The target is an HMA domain-containing protein from Ricinus communis.

Target sequence: MDKVTLHIDGMACGGCAATVQKVLSGIEGVADAQVSHQTASAEITYDASKVQPATLASAVTQAGYPAK

Starting nanobody, numbered sequentially along the chain: QVQLQESGGGLVQPGGSLRLSCAASGLTDDLKSVGWFRQAPGKEREFVAMIQLIIGRTDYADSVKGRFTISRDNGKNTVYLQMDSLKPEDTAVYYCAASTKILLGNYSPEKMDSWGQGTQVTVSS

Here is the predicted structure of the unmutated complex.
Amino acid sequence: MDKVTLHIDGMACGGCAATVQKVLSGIEGVADAQVSHQTASAEITYDASKVQPATLASAVTQAGYPAK
Amino acid sequence: QVQLQESGGGLVQPGGSLRLSCAASGLTDDLKSVGWFRQAPGKEREFVAMIQLIIGRTDYADSVKGRFTISRDNGKNTVYLQMDSLKPEDTAVYYCAASTKILLGNYSPEKMDSWGQGTQVTVSS
């Protein structure tokens, strides 16, 4: 399992972080996602054979939270 | 469990249009991806289109890009496949399929958790 940290804009409160966590945790290949609106980031544990960090960032961006 | 019911199939002339519907019922709260596969006689089931229910992302097989559009009904558990500019090679049984995972770019039949019964689409003069 690999780990990546994404920087995520637009999370104003814990509710936004919970939404981002729901999206990330639902993606095939993601084993764990810990999202913090305070640090504007997510630490993601994932299977690199199933999903790549650029794809994770794209999914969060499409949910309304620009990520990189 | 989840039940998927397709409708809208039929016979159409080349260049024509059809709209397929997939109605989901049962334990639908966990569904995250819904899409369409098709199987022509003597061929394996192949990916056509997928929509991610939470994030709204859509993906298409190269053979249907620009001709087919997947969408969903805002107030209902129904997904649509609008098929325009139909060709004889689009003739197949079309299956609705659903997954409890957000699938991004890896759309093989074995990743789907639920399947419909299939609806026949025939494109012939």

All structures and binding effects described here are computed predictions, not experimental measurements.

## Trial 1: G56S

Binder G56, in CDR2, makes no steady contact with the target. Introducing G56S improves predicted binding, and the variant becomes the incumbent. S56 forms a backbone-to-backbone hydrogen bond with target Q62, and binder I54 now packs against target K22 and V23. Replacing a flexible glycine probably steadies the loop in a shape that suits these helical residues.

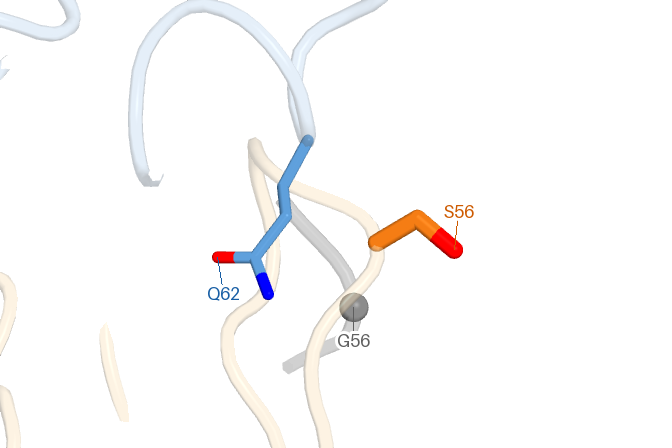
G56S near target Q62, with the old side chain in gray, the new one in orange and target residues in blue. The close-ups each come from a single predicted structure, whose polar contacts are dashed; the text goes by what most predictions agree on, which may be fewer bonds.

## Trial 2: K32I

Binder K32, in CDR1, rests against target G26. In the K32I variant, the predicted interaction is greatly weakened, and the incumbent stands. The variant cannot be placed on the target with confidence. A long, flexible lysine may reach over the backbone exposed at G26 while keeping its charge in water, which a short, branched isoleucine could not imitate.

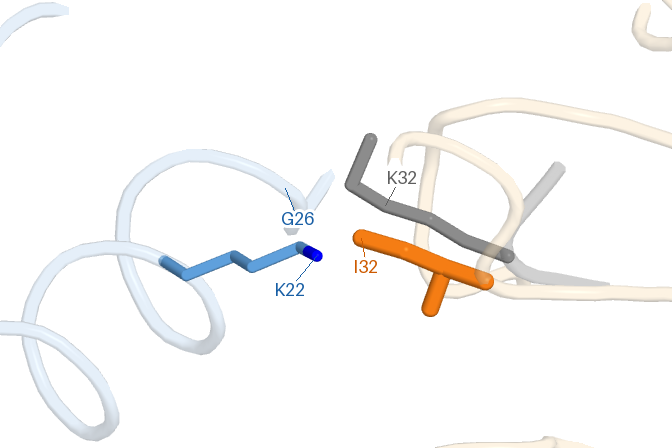
K32I with target K22 and G26.

## Trial 3: L104R

Binder L104, in CDR3, packs against target I27 and T55. Predicted affinity for L104R is far lower than for the incumbent, and the substitution is dropped. No reliable binding arrangement emerges. Leucine suits the nonpolar surface offered by an isoleucine and a threonine methyl group, where arginine would probably bring a bulky charge without a partner.

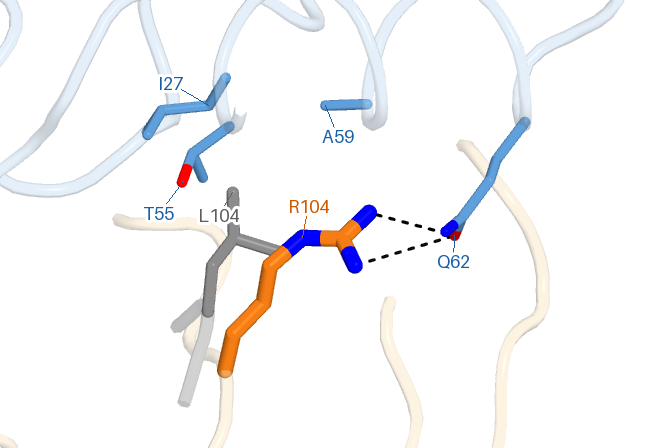
L104R with target I27, T55, A59 and Q62.

## Trial 4: S56A

Binder S56 is hydrogen-bonded through its backbone to target Q62. Predicted affinity for the S56A variant stays about the same, and the incumbent keeps serine. A56 makes the same bond, so the hydroxyl appears dispensable. The earlier gain more likely comes from restraining the backbone, which either small residue can do.

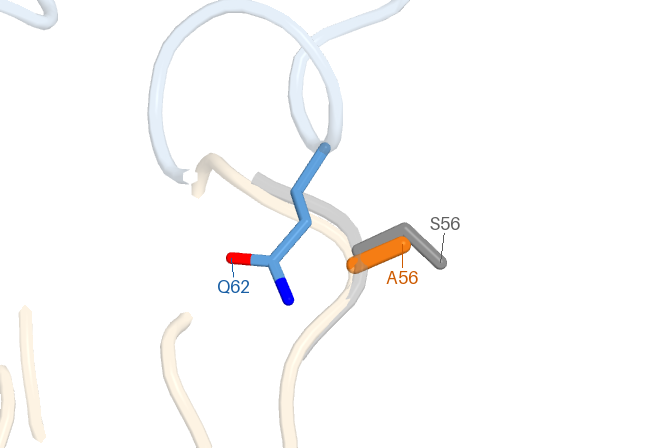
S56A with target Q62.

## Trial 5: I55L

Binder I55, in CDR2, packs against target V23, A59, Q62 and A63, spanning the two helices. Against the incumbent, the modelled binding of I55L is judged much worse, and isoleucine stays. The variant's position on the target is uncertain. Leucine has the same size and similar hydrophobicity but branches one carbon farther out, so this patch seems to select for shape.

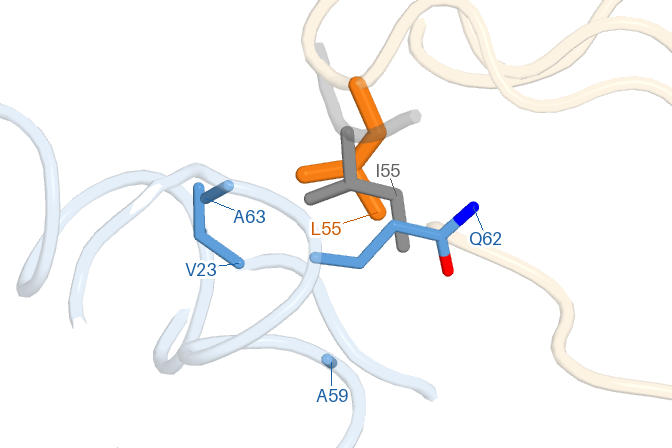
I55L with target V23, A59, Q62 and A63.

## Trial 6: K111R

Binder K111, in CDR3, lies against target E28 and forms a salt bridge with it. The result for K111R is poorer predicted binding, and the substitution is not kept. R111 retains both the packing and the salt bridge, so the contacts do not explain the decline. The broader guanidinium group may fit less comfortably beside this target loop.

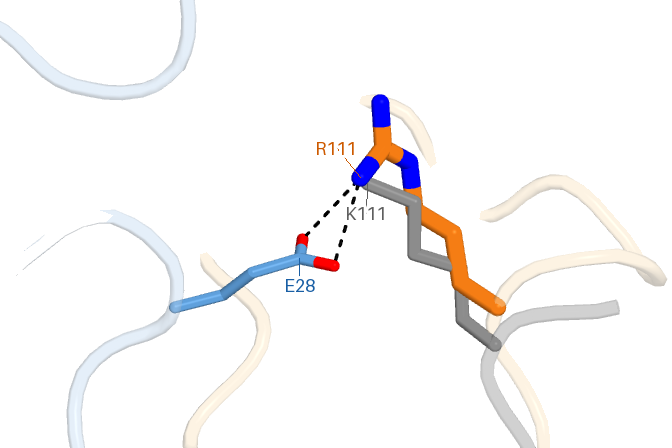
K111R with target E28.

## Trial 7: R57K

Binder R57, in CDR2, packs against target Q62. Introducing R57K brings a steep decline in predicted binding, leaving the incumbent in place. The variant has no well-defined placement. Since lysine preserves the charge, the likelier requirement is arginine's reach or its flat guanidinium group, which can lie along a glutamine side chain.

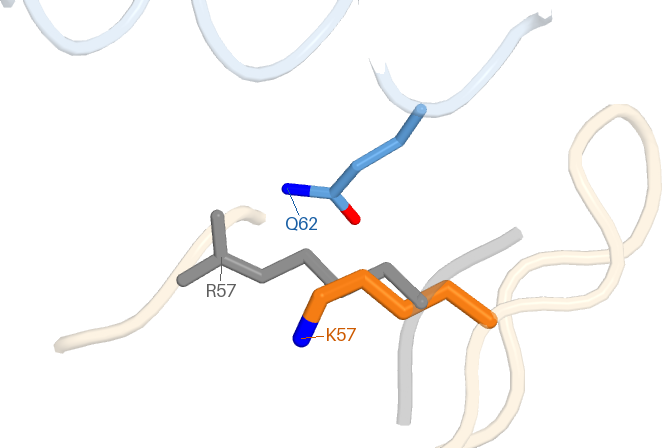
R57K with target Q62.

## Trial 8: I54R/R57D

In CDR2, binder I54 touches target K22 and V23, while binder R57 touches target Q62. In the I54R/R57D variant, the modelled interaction is severely weakened, and neither substitution is retained. No dependable complex is obtained. R54 would put a positive charge beside target K22, and D57 would shorten the side chain and reverse its charge. Either could be responsible, and this trial cannot separate them.

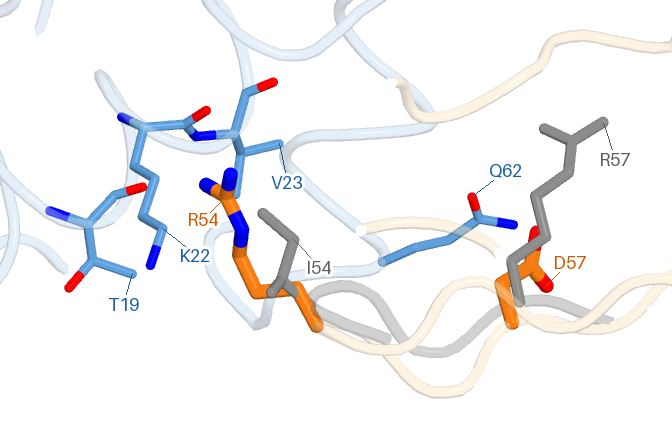
I54R/R57D laid onto the earlier design's pose, with target T19, K22, V23 and Q62.

## Trial 9: I54L

Binder I54 packs against target K22 and V23. Predicted affinity for I54L is higher, and this variant becomes the incumbent. L54 keeps the contact with K22 but no longer touches V23, so added contact does not account for the gain. Leucine may sit more easily along the aliphatic stem of the lysine, or place less strain on CDR2.

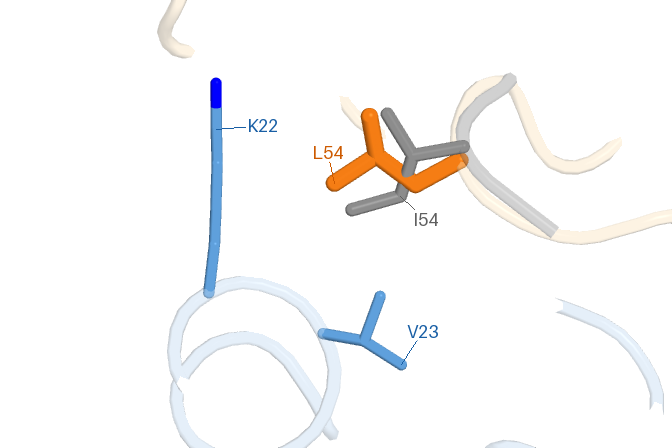
I54L with target K22 and V23.

## Trial 10: L54K/I102V

Binder L54 touches target K22. Binder I102, in CDR3, packs against target V23, G26 and I27, and its backbone is hydrogen-bonded to those of G26 and E28. Predicted affinity for L54K/I102V goes down sharply, and the pair is discarded. The variant cannot be positioned reliably. K54 might repel target K22, and the smaller V102 might leave a gap in the nonpolar packing, but their separate effects are unknown.

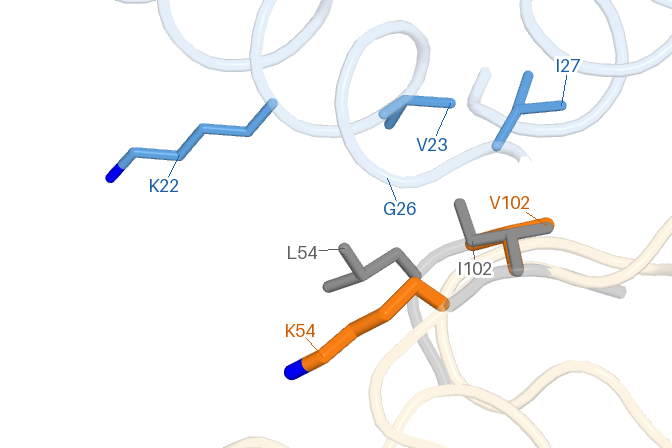
L54K/I102V with target K22, V23, G26 and I27.

## Trial 11: N106L

Binder N106, in CDR3, has no persistent contact with the target. The predicted binding of N106L is judged worse than that of the incumbent, which keeps asparagine. L106 does not engage the target either, so any explanation is indirect. Asparagine favors turn conformations and may help shape the loop that presents binder I102 and L104.

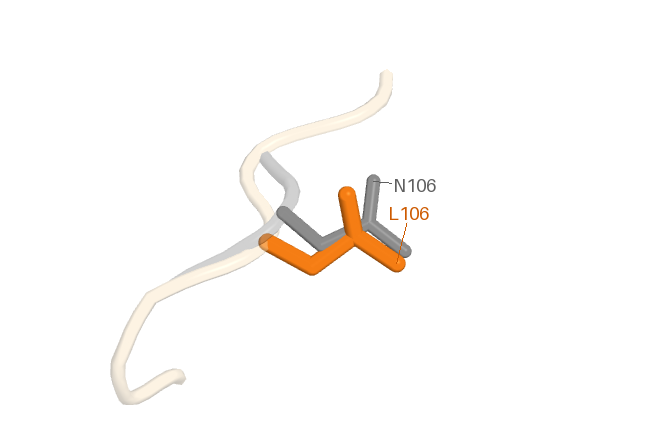
N106L, with no target residue close enough to be drawn.

## Trial 12: R57I

Binder R57 lies against target Q62. The outcome for R57I is much poorer predicted binding, and arginine is retained. No trustworthy arrangement of the two chains is found. Isoleucine is short and nonpolar, an unlikely match for a glutamine amide. Taken with R57K, this suggests that neither hydrophobicity nor positive charge alone can stand in for arginine.

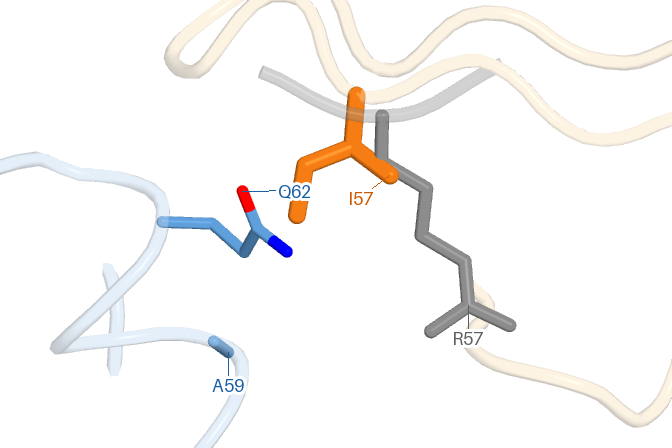
R57I with target A59 and Q62.

## Trial 13: I102L

Binder I102 packs against target V23, G26 and I27 and makes backbone hydrogen bonds with G26 and E28. Introducing I102L causes a large decline in predicted binding, and the incumbent stands. L102 keeps the packing and the bond to G26 but loses the bond to E28. Binder L103 and K111 also stop packing against E28, although binder L54 gains contact with target V23. Isoleucine's β-branching probably helps hold CDR3 in an extended shape against the target loop.

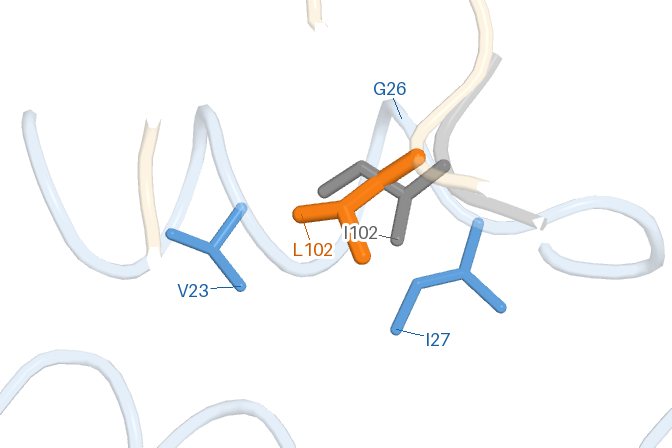
I102L with target V23, G26 and I27.

## Trial 14: I55Y

Binder I55 sits among target V23, A59, Q62 and A63. In the I55Y variant, the computed interaction is greatly weakened, and the substitution is set aside. Its placement on the target is unresolved. A phenol ring is probably too large for this site between the helices. As with I55L, the result points to a close steric fit around isoleucine.

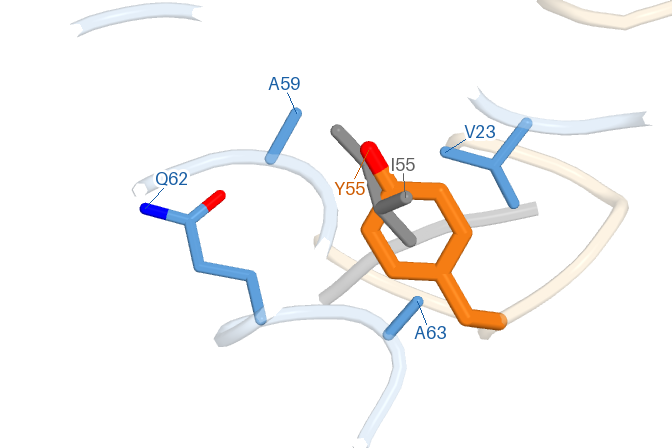
I55Y with target V23, A59, Q62 and A63.

## Trial 15: D29A

Binder D29, in CDR1, makes no lasting contact with the target. Predicted affinity for D29A is similar to that of the incumbent, which keeps aspartate. A29 likewise makes no steady contact. Although target K22 lies in the vicinity, the carboxylate appears to contribute little.

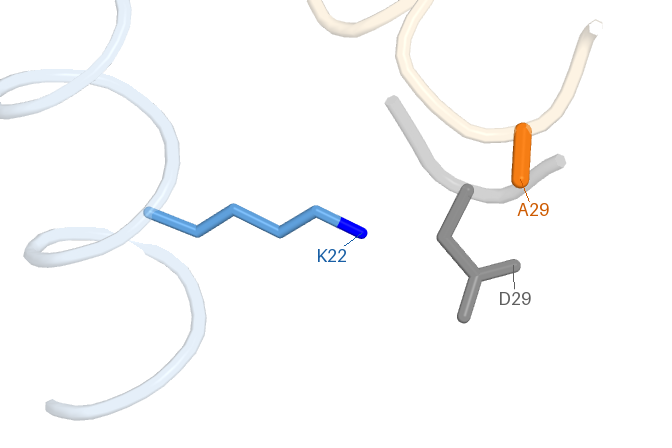
D29A with target K22.

## Trial 16: S56F/L103P

Binder S56 makes a backbone hydrogen bond with target Q62, and binder L103, in CDR3, packs against target E28. Predicted affinity for S56F/L103P falls steeply, and neither substitution is carried forward. F56 keeps the backbone bond, but P103 has no steady contact, and binder I102 loses its hydrogen bond to E28. Binder I55 and R57 part from target A59 and Q62, respectively, while binder K32 and L54 gain contact with target K22 and V23, respectively. Proline may distort CDR3 and phenylalanine may displace CDR2, but the loss cannot be assigned to either alone.

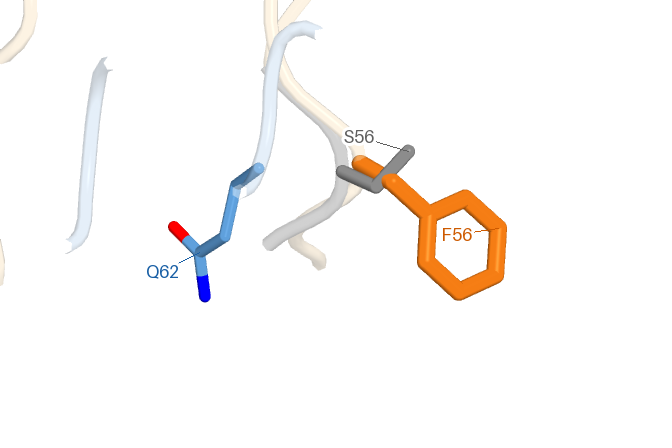
S56F, one of the paired substitutions, with target Q62.

## Trial 17: D30S/S108T

Neither binder D30, in CDR1, nor binder S108, in CDR3, touches the target consistently. The modelled binding of D30S/S108T is judged better, and the variant becomes the incumbent. S30 and T108 also lack steady contacts, so the interface offers no direct explanation. A change in loop conformation or the removal of a negative charge could contribute, and neither substitution can be credited individually.

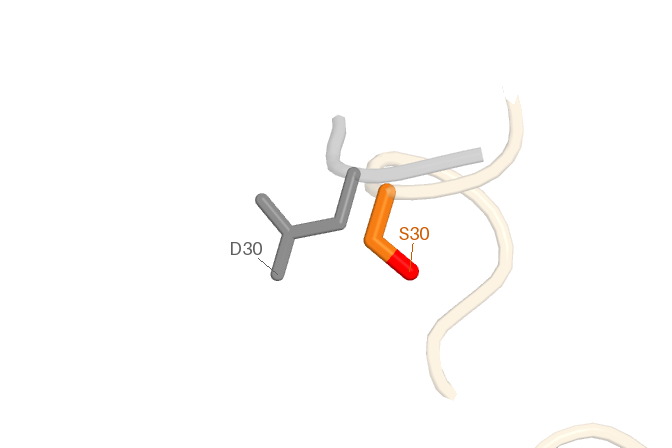
D30S, one of the paired substitutions, with no target residue close enough to be drawn.

## Trial 18: L54F

Binder L54 packs against target K22. The result for L54F is poorer predicted binding, and leucine stays. F54 loses the K22 contact and only grazes target V23 and A63. The rigid ring apparently cannot follow the lysine stem as the aliphatic isoleucine and leucine do.

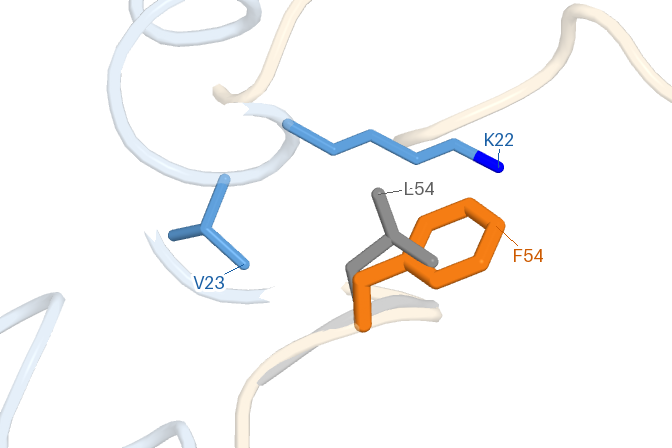
L54F with target K22 and V23.

## Trial 19: V34M/Y107I

Binder V34, in CDR1, and binder Y107, in CDR3, have no stable contacts with the target. Introducing V34M/Y107I produces no appreciable shift in predicted binding, and the incumbent is retained. M34 and I107 do not engage the target either. Both positions may be tolerant, although opposing effects could cancel within the pair.

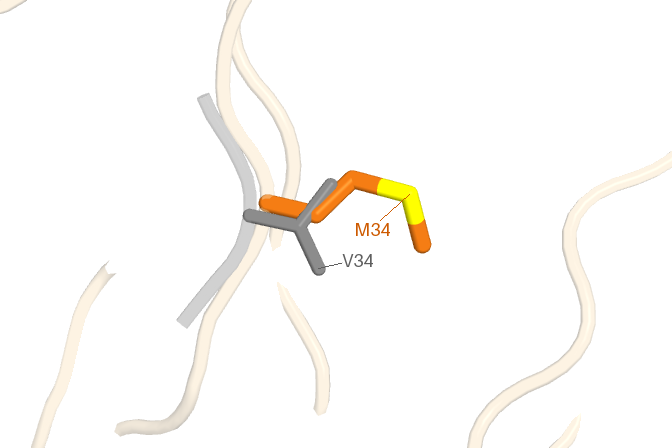
V34M, one of the paired substitutions, with no target residue close enough to be drawn.

## Final design

The best design overall is the incumbent from trial 17, which carries D30S/I54L/G56S/S108T. Its interface is modelled with confidence, and its predicted binding is far better than that of the starting nanobody.

Final sequence: QVQLQESGGGLVQPGGSLRLSCAASGLTDSLKSVGWFRQAPGKEREFVAMIQLLISRTDYADSVKGRFTISRDNGKNTVYLQMDSLKPEDTAVYYCAASTKILLGNYTPEKMDSWGQGTQVTVSS

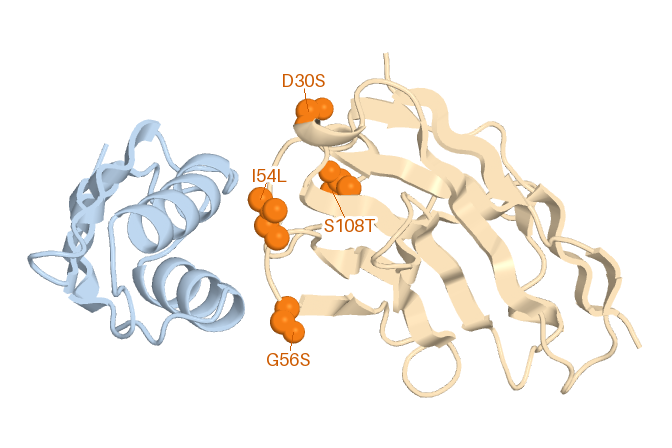
The final complex, with the target in pale blue, the binder in pale orange and side chains that differ from the start as orange spheres.

## What the target wants from a binder

The predictions favor closely fitted aliphatic side chains on the target's nonpolar surface. Binder position 55 calls for isoleucine against target V23, A59, Q62 and A63, and position 102 for isoleucine against target V23, G26 and I27. Even leucine is a poor replacement at either site. Leucine is, however, the best residue tried at binder position 54, beside target K22, and is preferred to arginine at 104, against target I27 and T55.

Backbone hydrogen bonds complement this packing. The predictions favor a small non-glycine residue, serine or alanine, at binder position 56 for the bond to target Q62. They also favor a CDR3 shape that keeps binder I102 bonded to target G26 and E28, with binder K101 and L103 resting against E28.

The long, positively charged residues are best left as they are: binder K32 over target G26, R57 along target Q62 and K111 in a salt bridge with target E28. Exchanging lysine and arginine lowers predicted binding at both 57 and 111.

The predictions disfavor aromatic rings at binder positions 54 and 55, arginine at 104, and isoleucine at 32 or 57. Positive charge at 54, valine at 102, phenylalanine at 56 and proline at 103 are suspect, but appear only in pairs. Positions without steady contacts also deserve care, since N106L lowers predicted binding and D30S/S108T raises it.